# Designing a minibinder against a DUF4287 protein

The target is a DUF4287 domain-containing protein from Chloroflexota; the sequence used may be a single domain of it.

Target sequence: MKSNLGSQKARRVSDEAVKAKTGKVWQEWFAILDAAGAREMSHTEIARHLQQREGAPHWWWCQMVANTYEQDRGLREKHQMPQGFQISVSKTIAAPVAALYRSWNDASLRMRWLPDAPLAIRKATQDKSLRMTWSDGSSAVEVLFNAKGDAKYQVVVQHSKLADADQAEAMKSYWSKAL

The site spans helices, loops and β-strands, and mixes aromatic, polar and charged side chains. The binder has 74 residues and meets it with three helices.

Starting binder: DSLEIERYILDKVENRFKDEELLIKAPDIMMEGLDKILEEYKEKGEEITDEEMLEKFDEVQEKTYEILEEEKKQ

Here is the predicted structure of the unmutated complex.
Amino acid sequence: MKSNLGSQKARRVSDEAVKAKTGKVWQEWFAILDAAGAREMSHTEIARHLQQREGAPHWWWCQMVANTYEQDRGLREKHQMPQGFQISVSKTIAAPVAALYRSWNDASLRMRWLPDAPLAIRKATQDKSLRMTWSDGSSAVEVLFNAKGDAKYQVVVQHSKLADADQAEAMKSYWSKAL
Amino acid sequence: DSLEIERYILDKVENRFKDEELLIKAPDIMMEGLDKILEEYKEKGEEITDEEMLEKFDEVQEKTYEILEEEKKQ
Repeated sequence: MKSNLGSQKARRVSDEAVKAKTGKVWQEWFAILDAAGAREMSHTEIARHLQQREGAPHWWWCQMVANTYEQDRGLREKHQMPQGFQISVSKTIAAPVAALYRSWNDASLRMRWLPDAPLAIRKATQDKSLRMTWSDGSSAVEVLFNAKGDAKYQVVVQHSKLADADQAEAMKSYWSKAL
Repeated sequence: DSLEIERYILDKVENRFKDEELLIKAPDIMMEGLDKILEEYKEKGEEITDEEMLEKFDEVQEKTYEILEEEKKQ
């Protein structure tokens, strides 16, 4: 039962689920990867190793196992992704999705509550999502609206391509306050 | 590298589908949709660019979310 810093956030995918999809529970996969020297491998090398096994799971589950292993073994910085650092912040709000979407999509309305964010919209899907760029072009912001029951929507902000862990923590704090 | 794109796709799905049940169900639907799109490109003799792949992924993700939300109403 020992685990790294992420033990409370633990696996969103249970042992039952991973066994159903891959044939093995998490501890079995971790033992296989430890025996292969995966602690010294990159994410891509771990995923490739899993894909090359006889009877390999689908690529999706290879990626899930690799990611979960790295988190369990403390091999990855919080927020670190292949293209830079990434954070996610969400809040569930009791409001019509059209109103939430408009507060993000309309530049004048957005300026009222988010005056410090130099955002340019790259793609907007009515009432579902927005893809934006920080206006200096260095990082990306994606907003998603997830239905959570009667008259409630979860607004999820994903801010990616951040330069380092310090910037990632700063932006996580920023978005937490802004939402 | 295809392994890096695969990881990026996994991260997007984990951010969108927070519940364990949805996270387990969404990949199957999305992978079927993505496989069909890639087969169409292969039949045309076309190579999909990274930008096109992400655009198609967004379309498949939205359709998958709609399907799963409809199932919850049943």

All structures and outcomes here are computed, and none comes from an experiment. Each variant is compared with the template, the best design so far. Swapped residues always belong to the binder.

## 1. Leu3→Tyr

Leu3→Tyr is predicted to leave binding about unchanged. In helix 1, leucine lies against target Thr44 and Arg48, with a backbone hydrogen bond to Gln63. The larger ring keeps these and also reaches Ala47 and Gln51, but the extra coverage brings no clear gain. The template stays.

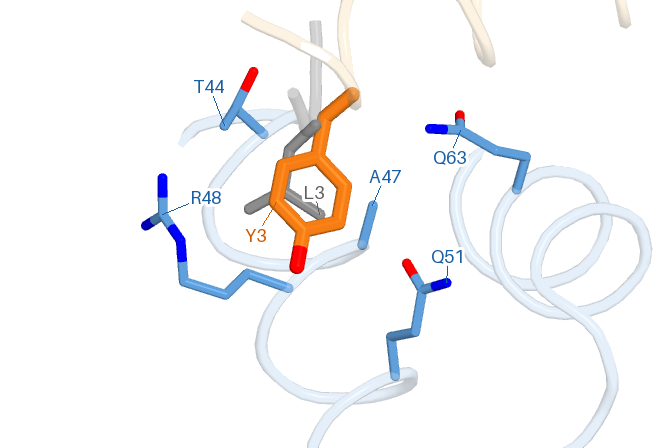
Leu3→Tyr beside target Thr44, Arg48 and Gln51, with the old side chain gray, the new one orange and target residues blue. Dashes in these pictures mark polar contacts in a single prediction; the text follows the consensus of the predictions, so the two can differ.

## 2. Asp11→Trp, Arg16→Ala, Asp19→Arg

This trio is predicted to weaken binding greatly, and the variant has no reliable placement. In the template, Asp11 hydrogen-bonds to target Gln86, Arg16 contacts Leu144 and bonds to Asn146, and loop residue Asp19 grazes Lys148. Crowding by tryptophan, loss of arginine's reach or charge repulsion could each contribute.

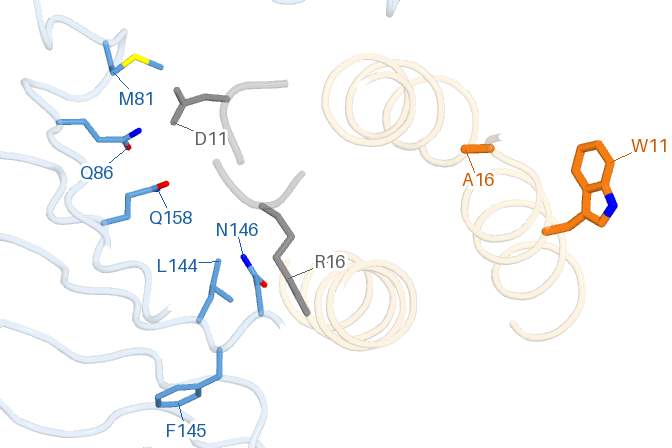
Arg16→Ala and Asp11→Trp, overlaid on the template's pose near target Gln86, Leu144 and Asn146.

## 3. Asp11→Phe, Glu62→Asp, Glu69→Thr

Together these swaps are predicted to be harmless, though no improvement. Phe11 trades the hydrogen bond to target Gln86 for packing against it, while staying on Met81. In helix 3, Asp62 pairs with target Arg131 where glutamate rested on Lys128, and Thr69 loses a faint touch on Ala147. Position 11 can evidently accept a ring. The template is kept.

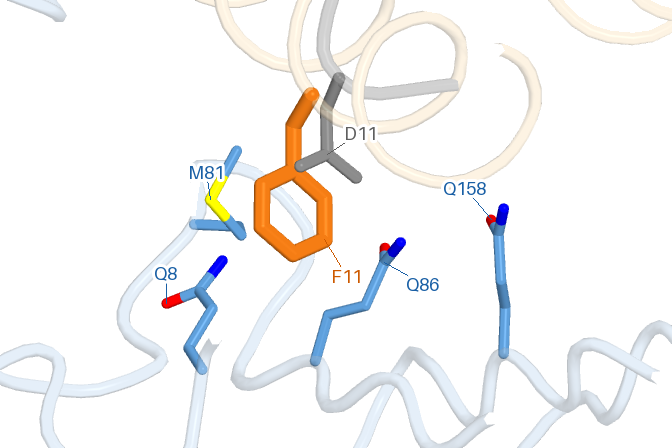
Asp11→Phe near target Met81, Gln86 and Gln158.

## 4. Glu6→Tyr

Glu6→Tyr is predicted to diminish binding. Glutamate in helix 1 hydrogen-bonds to target Gln51 and lies along Trp59 and Gln63. Losing that bond may matter, but the variant's position is too uncertain to show what tyrosine does instead.

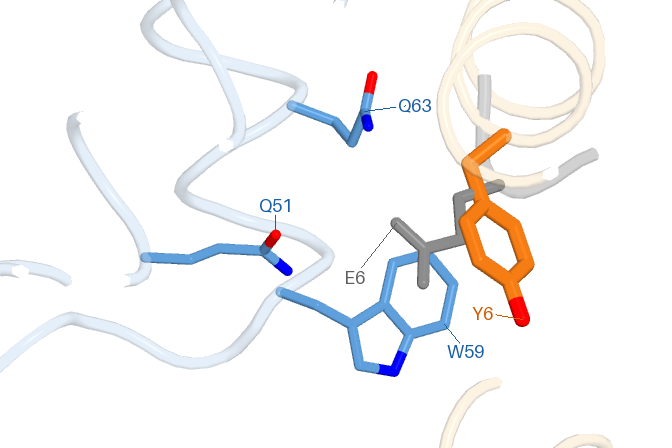
Glu6→Tyr with target Gln51, Trp59 and Gln63.

## 5. Ile24→Leu

Predicted binding holds steady with Ile24→Leu. This helix 2 residue sits against target Ala17, and leucine also meets Val13 and Trp61. Either hydrophobic shape seems to suit the patch, and isoleucine remains.

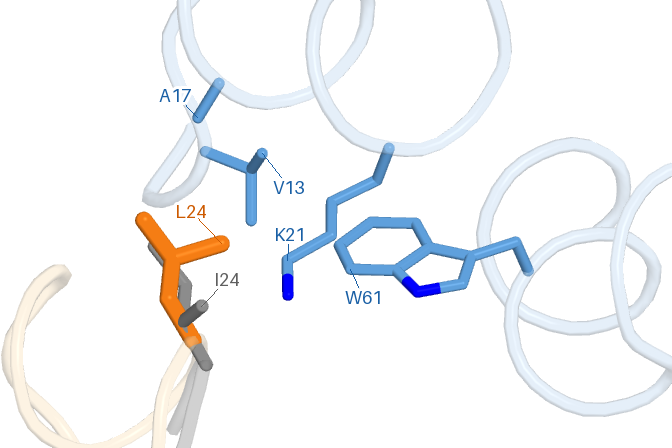
Ile24→Leu among target Val13, Ala17 and Trp61.

## 6. Ile9→Val, Lys12→Asn, Glu66→Ala

The combination is computed to be unfavorable and yields no dependable complex. It removes the side chains behind the salt bridges from Lys12 to target Glu142 and from Glu66 to target Lys128, and trims Ile9, which brushes Trp59 and Trp60. Lost charge pairing is a plausible cause, but no swap is isolated.

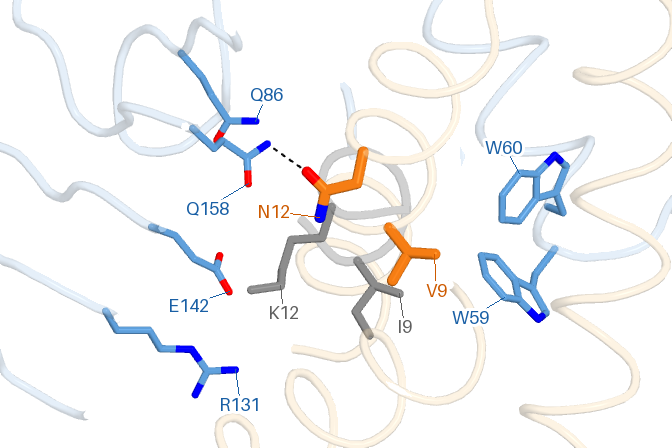
Lys12→Asn and Ile9→Val near target Glu142, Trp59 and Trp60.

## 7. Leu10→Lys

Leu10→Lys alone is predicted to be very harmful. Leucine, midway along helix 1, nestles against target Trp60, Gln63 and Met64; with lysine, no convincing arrangement emerges. The likely cost is placing a compact charged group on a largely nonpolar patch, where it must shed water.

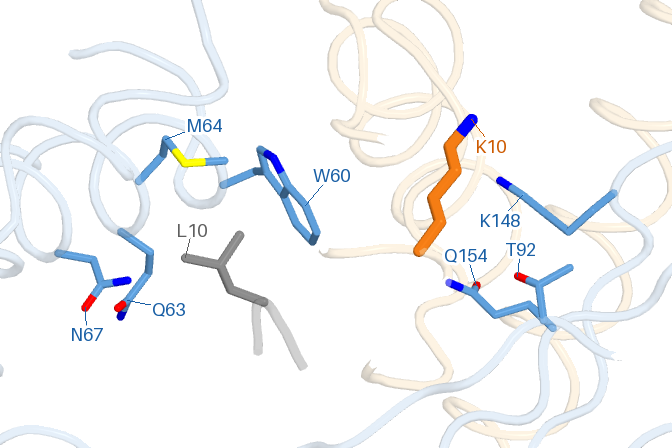
Leu10→Lys, superimposed on the template's pose by target Trp60, Gln63 and Met64.

## 8. Glu14→Lys, Asn15→Asp, Glu20→Val

These swaps are predicted to diminish binding sharply, leaving the binder's placement unresolved. Glu14 forms a salt bridge with target Arg12, which lysine would tend to repel. Asn15 hydrogen-bonds to target Gln158, and Glu20 in helix 2 bonds to Ser14 in a way valine's side chain cannot. The damage could come from any of them.

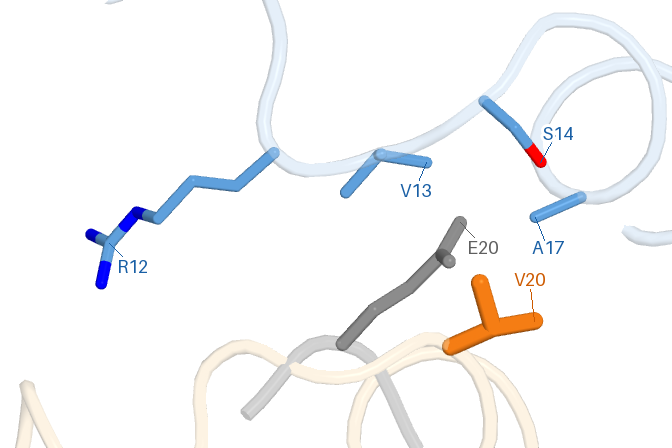
Glu20→Val, laid onto the template's pose beside target Arg12, Val13 and Ser14.

## 9. Leu10→Arg, Asp11→Met, Lys18→His

This set is computed to be roughly neutral, so the template stands. Arg10 keeps leucine's contacts and adds a hydrogen bond to target Asn67. Met11 lies on target Met81 and Gln86 without aspartate's bond, while His18 stays peripheral.

Why might arginine pass where lysine does not? Its longer side chain may cover the nonpolar patch while carrying the charge out to a polar partner. The accompanying swaps could also compensate.

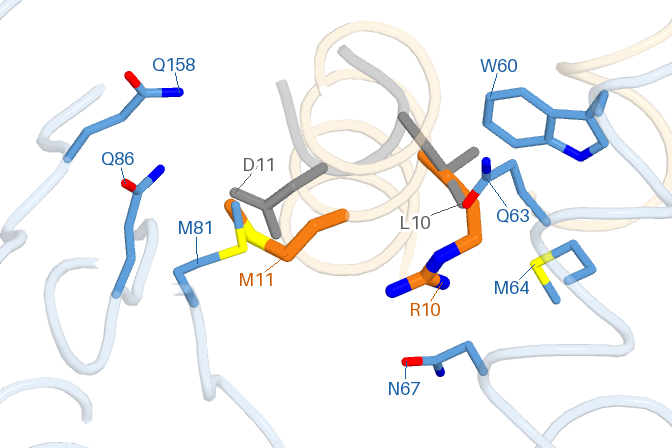
Leu10→Arg and Asp11→Met with target Trp60, Met64, Asn67, Met81 and Gln86.

## 10. Asp11→Thr, Met31→Leu, Tyr65→His

Binding is predicted to weaken severely with this trio, and no trustworthy complex forms. The template's Asp11 bonds to target Gln86, Met31 lies against His58 and Trp60, and Tyr65 rests on Asn146 while bonding to the Ala147 backbone. Branched leucine may fit the aromatic surface less well than flexible methionine, but all three helices change at once, so the cause stays open.

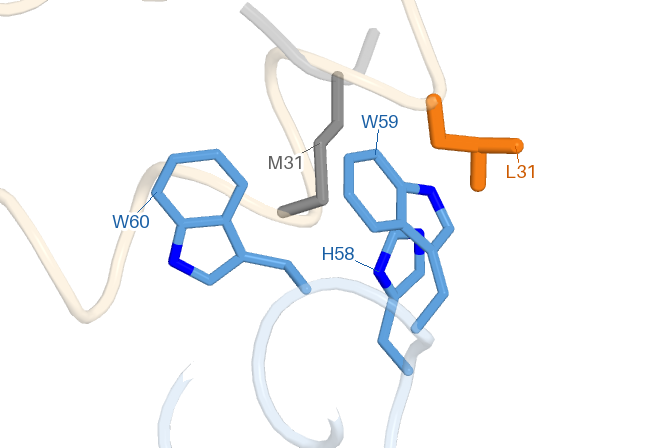
Met31→Leu, overlaid on the template's pose near target His58, Trp59 and Trp60.

## 11. Leu3→Tyr, Asp58→Ser, Glu59→Asp

This combination is predicted to strengthen binding and becomes the template. Tyr3 spreads over the same target helix as in variant 1. Ser58 gives up a salt bridge to target Arg131 but removes a negative charge near Glu142. Asp59, unlike the glutamate it replaces, pairs with target Lys123 and Arg131.

Since Tyr3 alone changes little, the better-placed charge on helix 3 probably contributes, perhaps in concert with the ring.

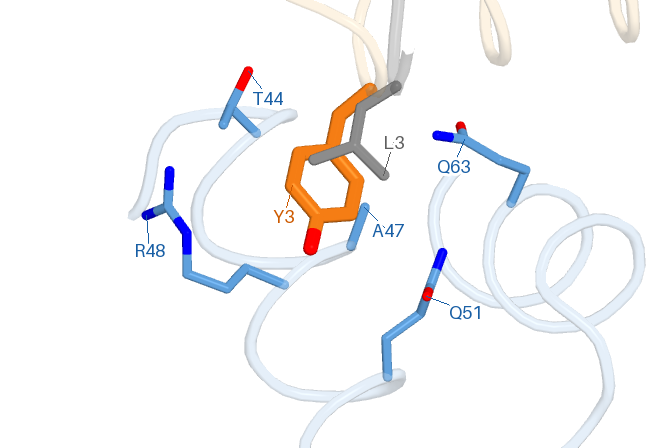
Leu3→Tyr against target Thr44, Ala47, Arg48 and Gln51.

## 12. Glu4→Asn, Lys18→Tyr, Gln61→Leu

These swaps are predicted to be harmful and are dropped. Tyr18 settles against target Arg12 and Lys148, a firmer contact than lysine makes. However, Asn4 loses glutamate's hydrogen bond to target Thr44 and its contact with Pro82, and Leu61 no longer grazes Leu144. Binder Tyr3 also slips off target Ala47, Arg48 and Gln51, suggesting that a loosened start to helix 1 outweighs the gain in the loop.

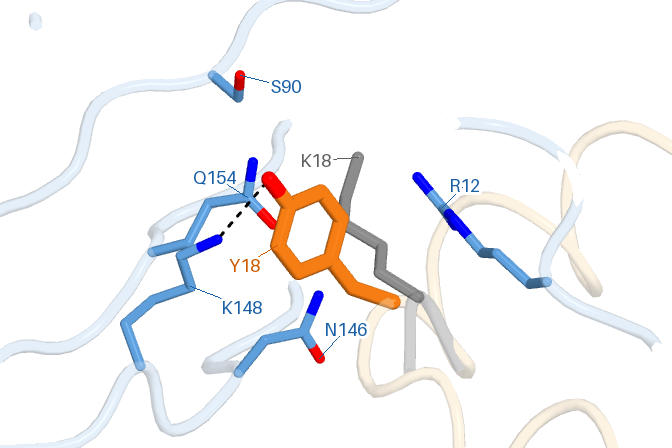
Lys18→Tyr near target Arg12, Lys148 and Gln154.

## 13. Glu14→Met

Glu14→Met is predicted to boost binding, and it is carried forward. In the current template, glutamate holds target Arg12 only by a backbone hydrogen bond, without the earlier salt bridge. Methionine keeps that bond and adds packing against Arg12 and Met64. A flexible nonpolar chain appears to fill this spot better than an unpaired charge.

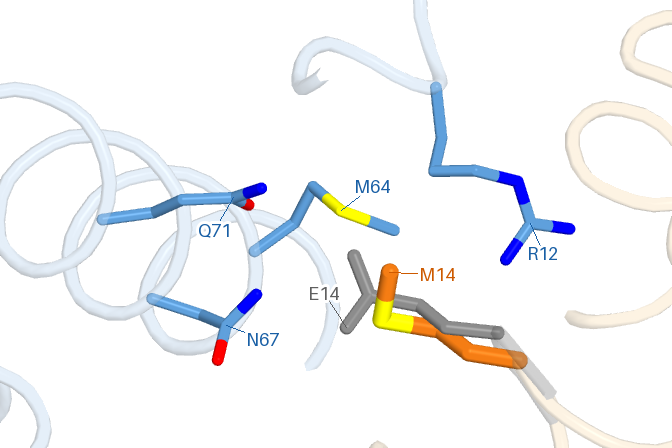
Glu14→Met with target Arg12, Met64 and Asn67.

## 14. Glu6→Tyr, Tyr65→Ile, Lys73→Asn

The trio is computed to be favorable and gives a new template. Tyr6 retains contact with target Trp59 and Gln63, though it loses a hydrogen bond to the latter. Ile65 sits against target Leu144 and Asn146, where tyrosine now only skims the surface. Position 73 has no lasting target contact either way. Binder Lys12 shifts from target Glu142 to Gln86.

Glu6→Tyr is unfavorable alone in variant 4, so either its effect depends on context or the other swaps offset it. The closer fit of Ile65 is a plausible contributor.

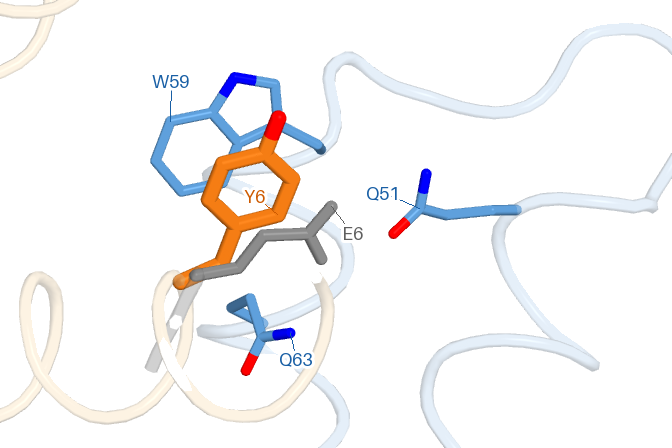
Glu6→Tyr beside target Gln51, Trp59 and Gln63.

## 15. Tyr8→Asp, Leu10→Lys, Leu54→Glu

These swaps are predicted to weaken binding markedly and are discarded. Tyr8 covers target Met81, Gln83 and Gln86, with hydrogen bonds to Gln86 and the Lys161 backbone; aspartate keeps none of this. Binder Arg7 also lets go of target His79 and Met81.

Lys10 stays on the target's Trp60 patch and bonds to Asn67, while previously unengaged position 54 gains a salt bridge to target Lys161. These additions apparently cannot offset the lost ring and a lysine that is already costly in variant 7.

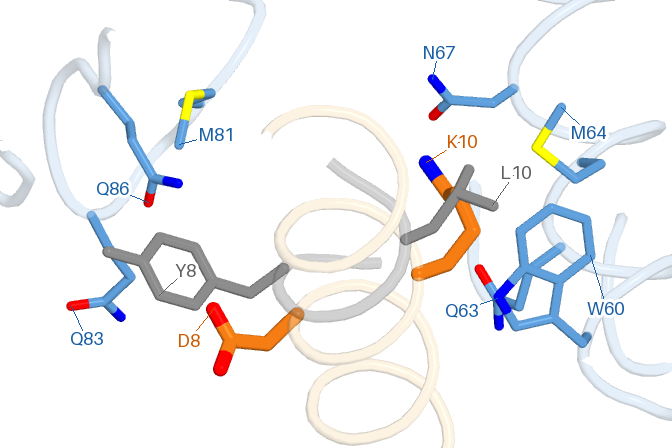
Leu10→Lys and Tyr8→Asp near target Trp60, Met64, Met81 and Gln86.

## What the predictions favor

The best design is variant 14, predicted to bind far better than the start, with a confidently modelled interface. It carries Leu3→Tyr, Glu6→Tyr, Glu14→Met, Asp58→Ser, Glu59→Asp, Tyr65→Ile and Lys73→Asn.

Final binder: DSYEIYRYILDKVMNRFKDEELLIKAPDIMMEGLDKILEEYKEKGEEITDEEMLEKFSDVQEKTIEILEEEKNQ

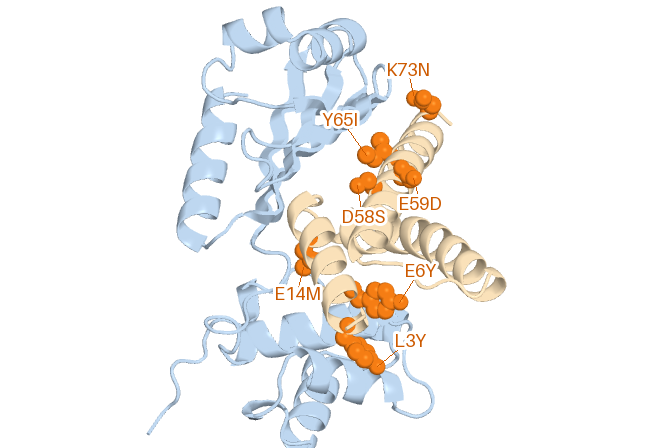
The final complex, with the target pale blue, the binder pale orange and side chains that differ from the start as orange spheres.

The predictions favor nonpolar cover for the target's Trp60 and Met64 region. Single swaps give the clearest evidence: leucine over lysine at binder position 10, and methionine over glutamate at 14. Position 24 takes isoleucine or leucine, and position 3 leucine or tyrosine.

Evidence from combined swaps is less direct. It supports keeping Tyr8 on target Met81 and Gln86, Glu4 bonded to Thr44, Glu20 bonded to Ser14 and Met31 on the aromatic patch. On helix 3, it favors an acid at 59 facing target Lys123 and Arg131, a small neutral residue at 58 near Glu142, and a hydrophobic one at 65 against Leu144. Position 11 tolerates phenylalanine or methionine in the combinations tried.

The predictions argue against lysine at 10, tyrosine at 6 as a lone change to the starting binder, and giving up established packing or hydrogen bonds for new contacts at the rim.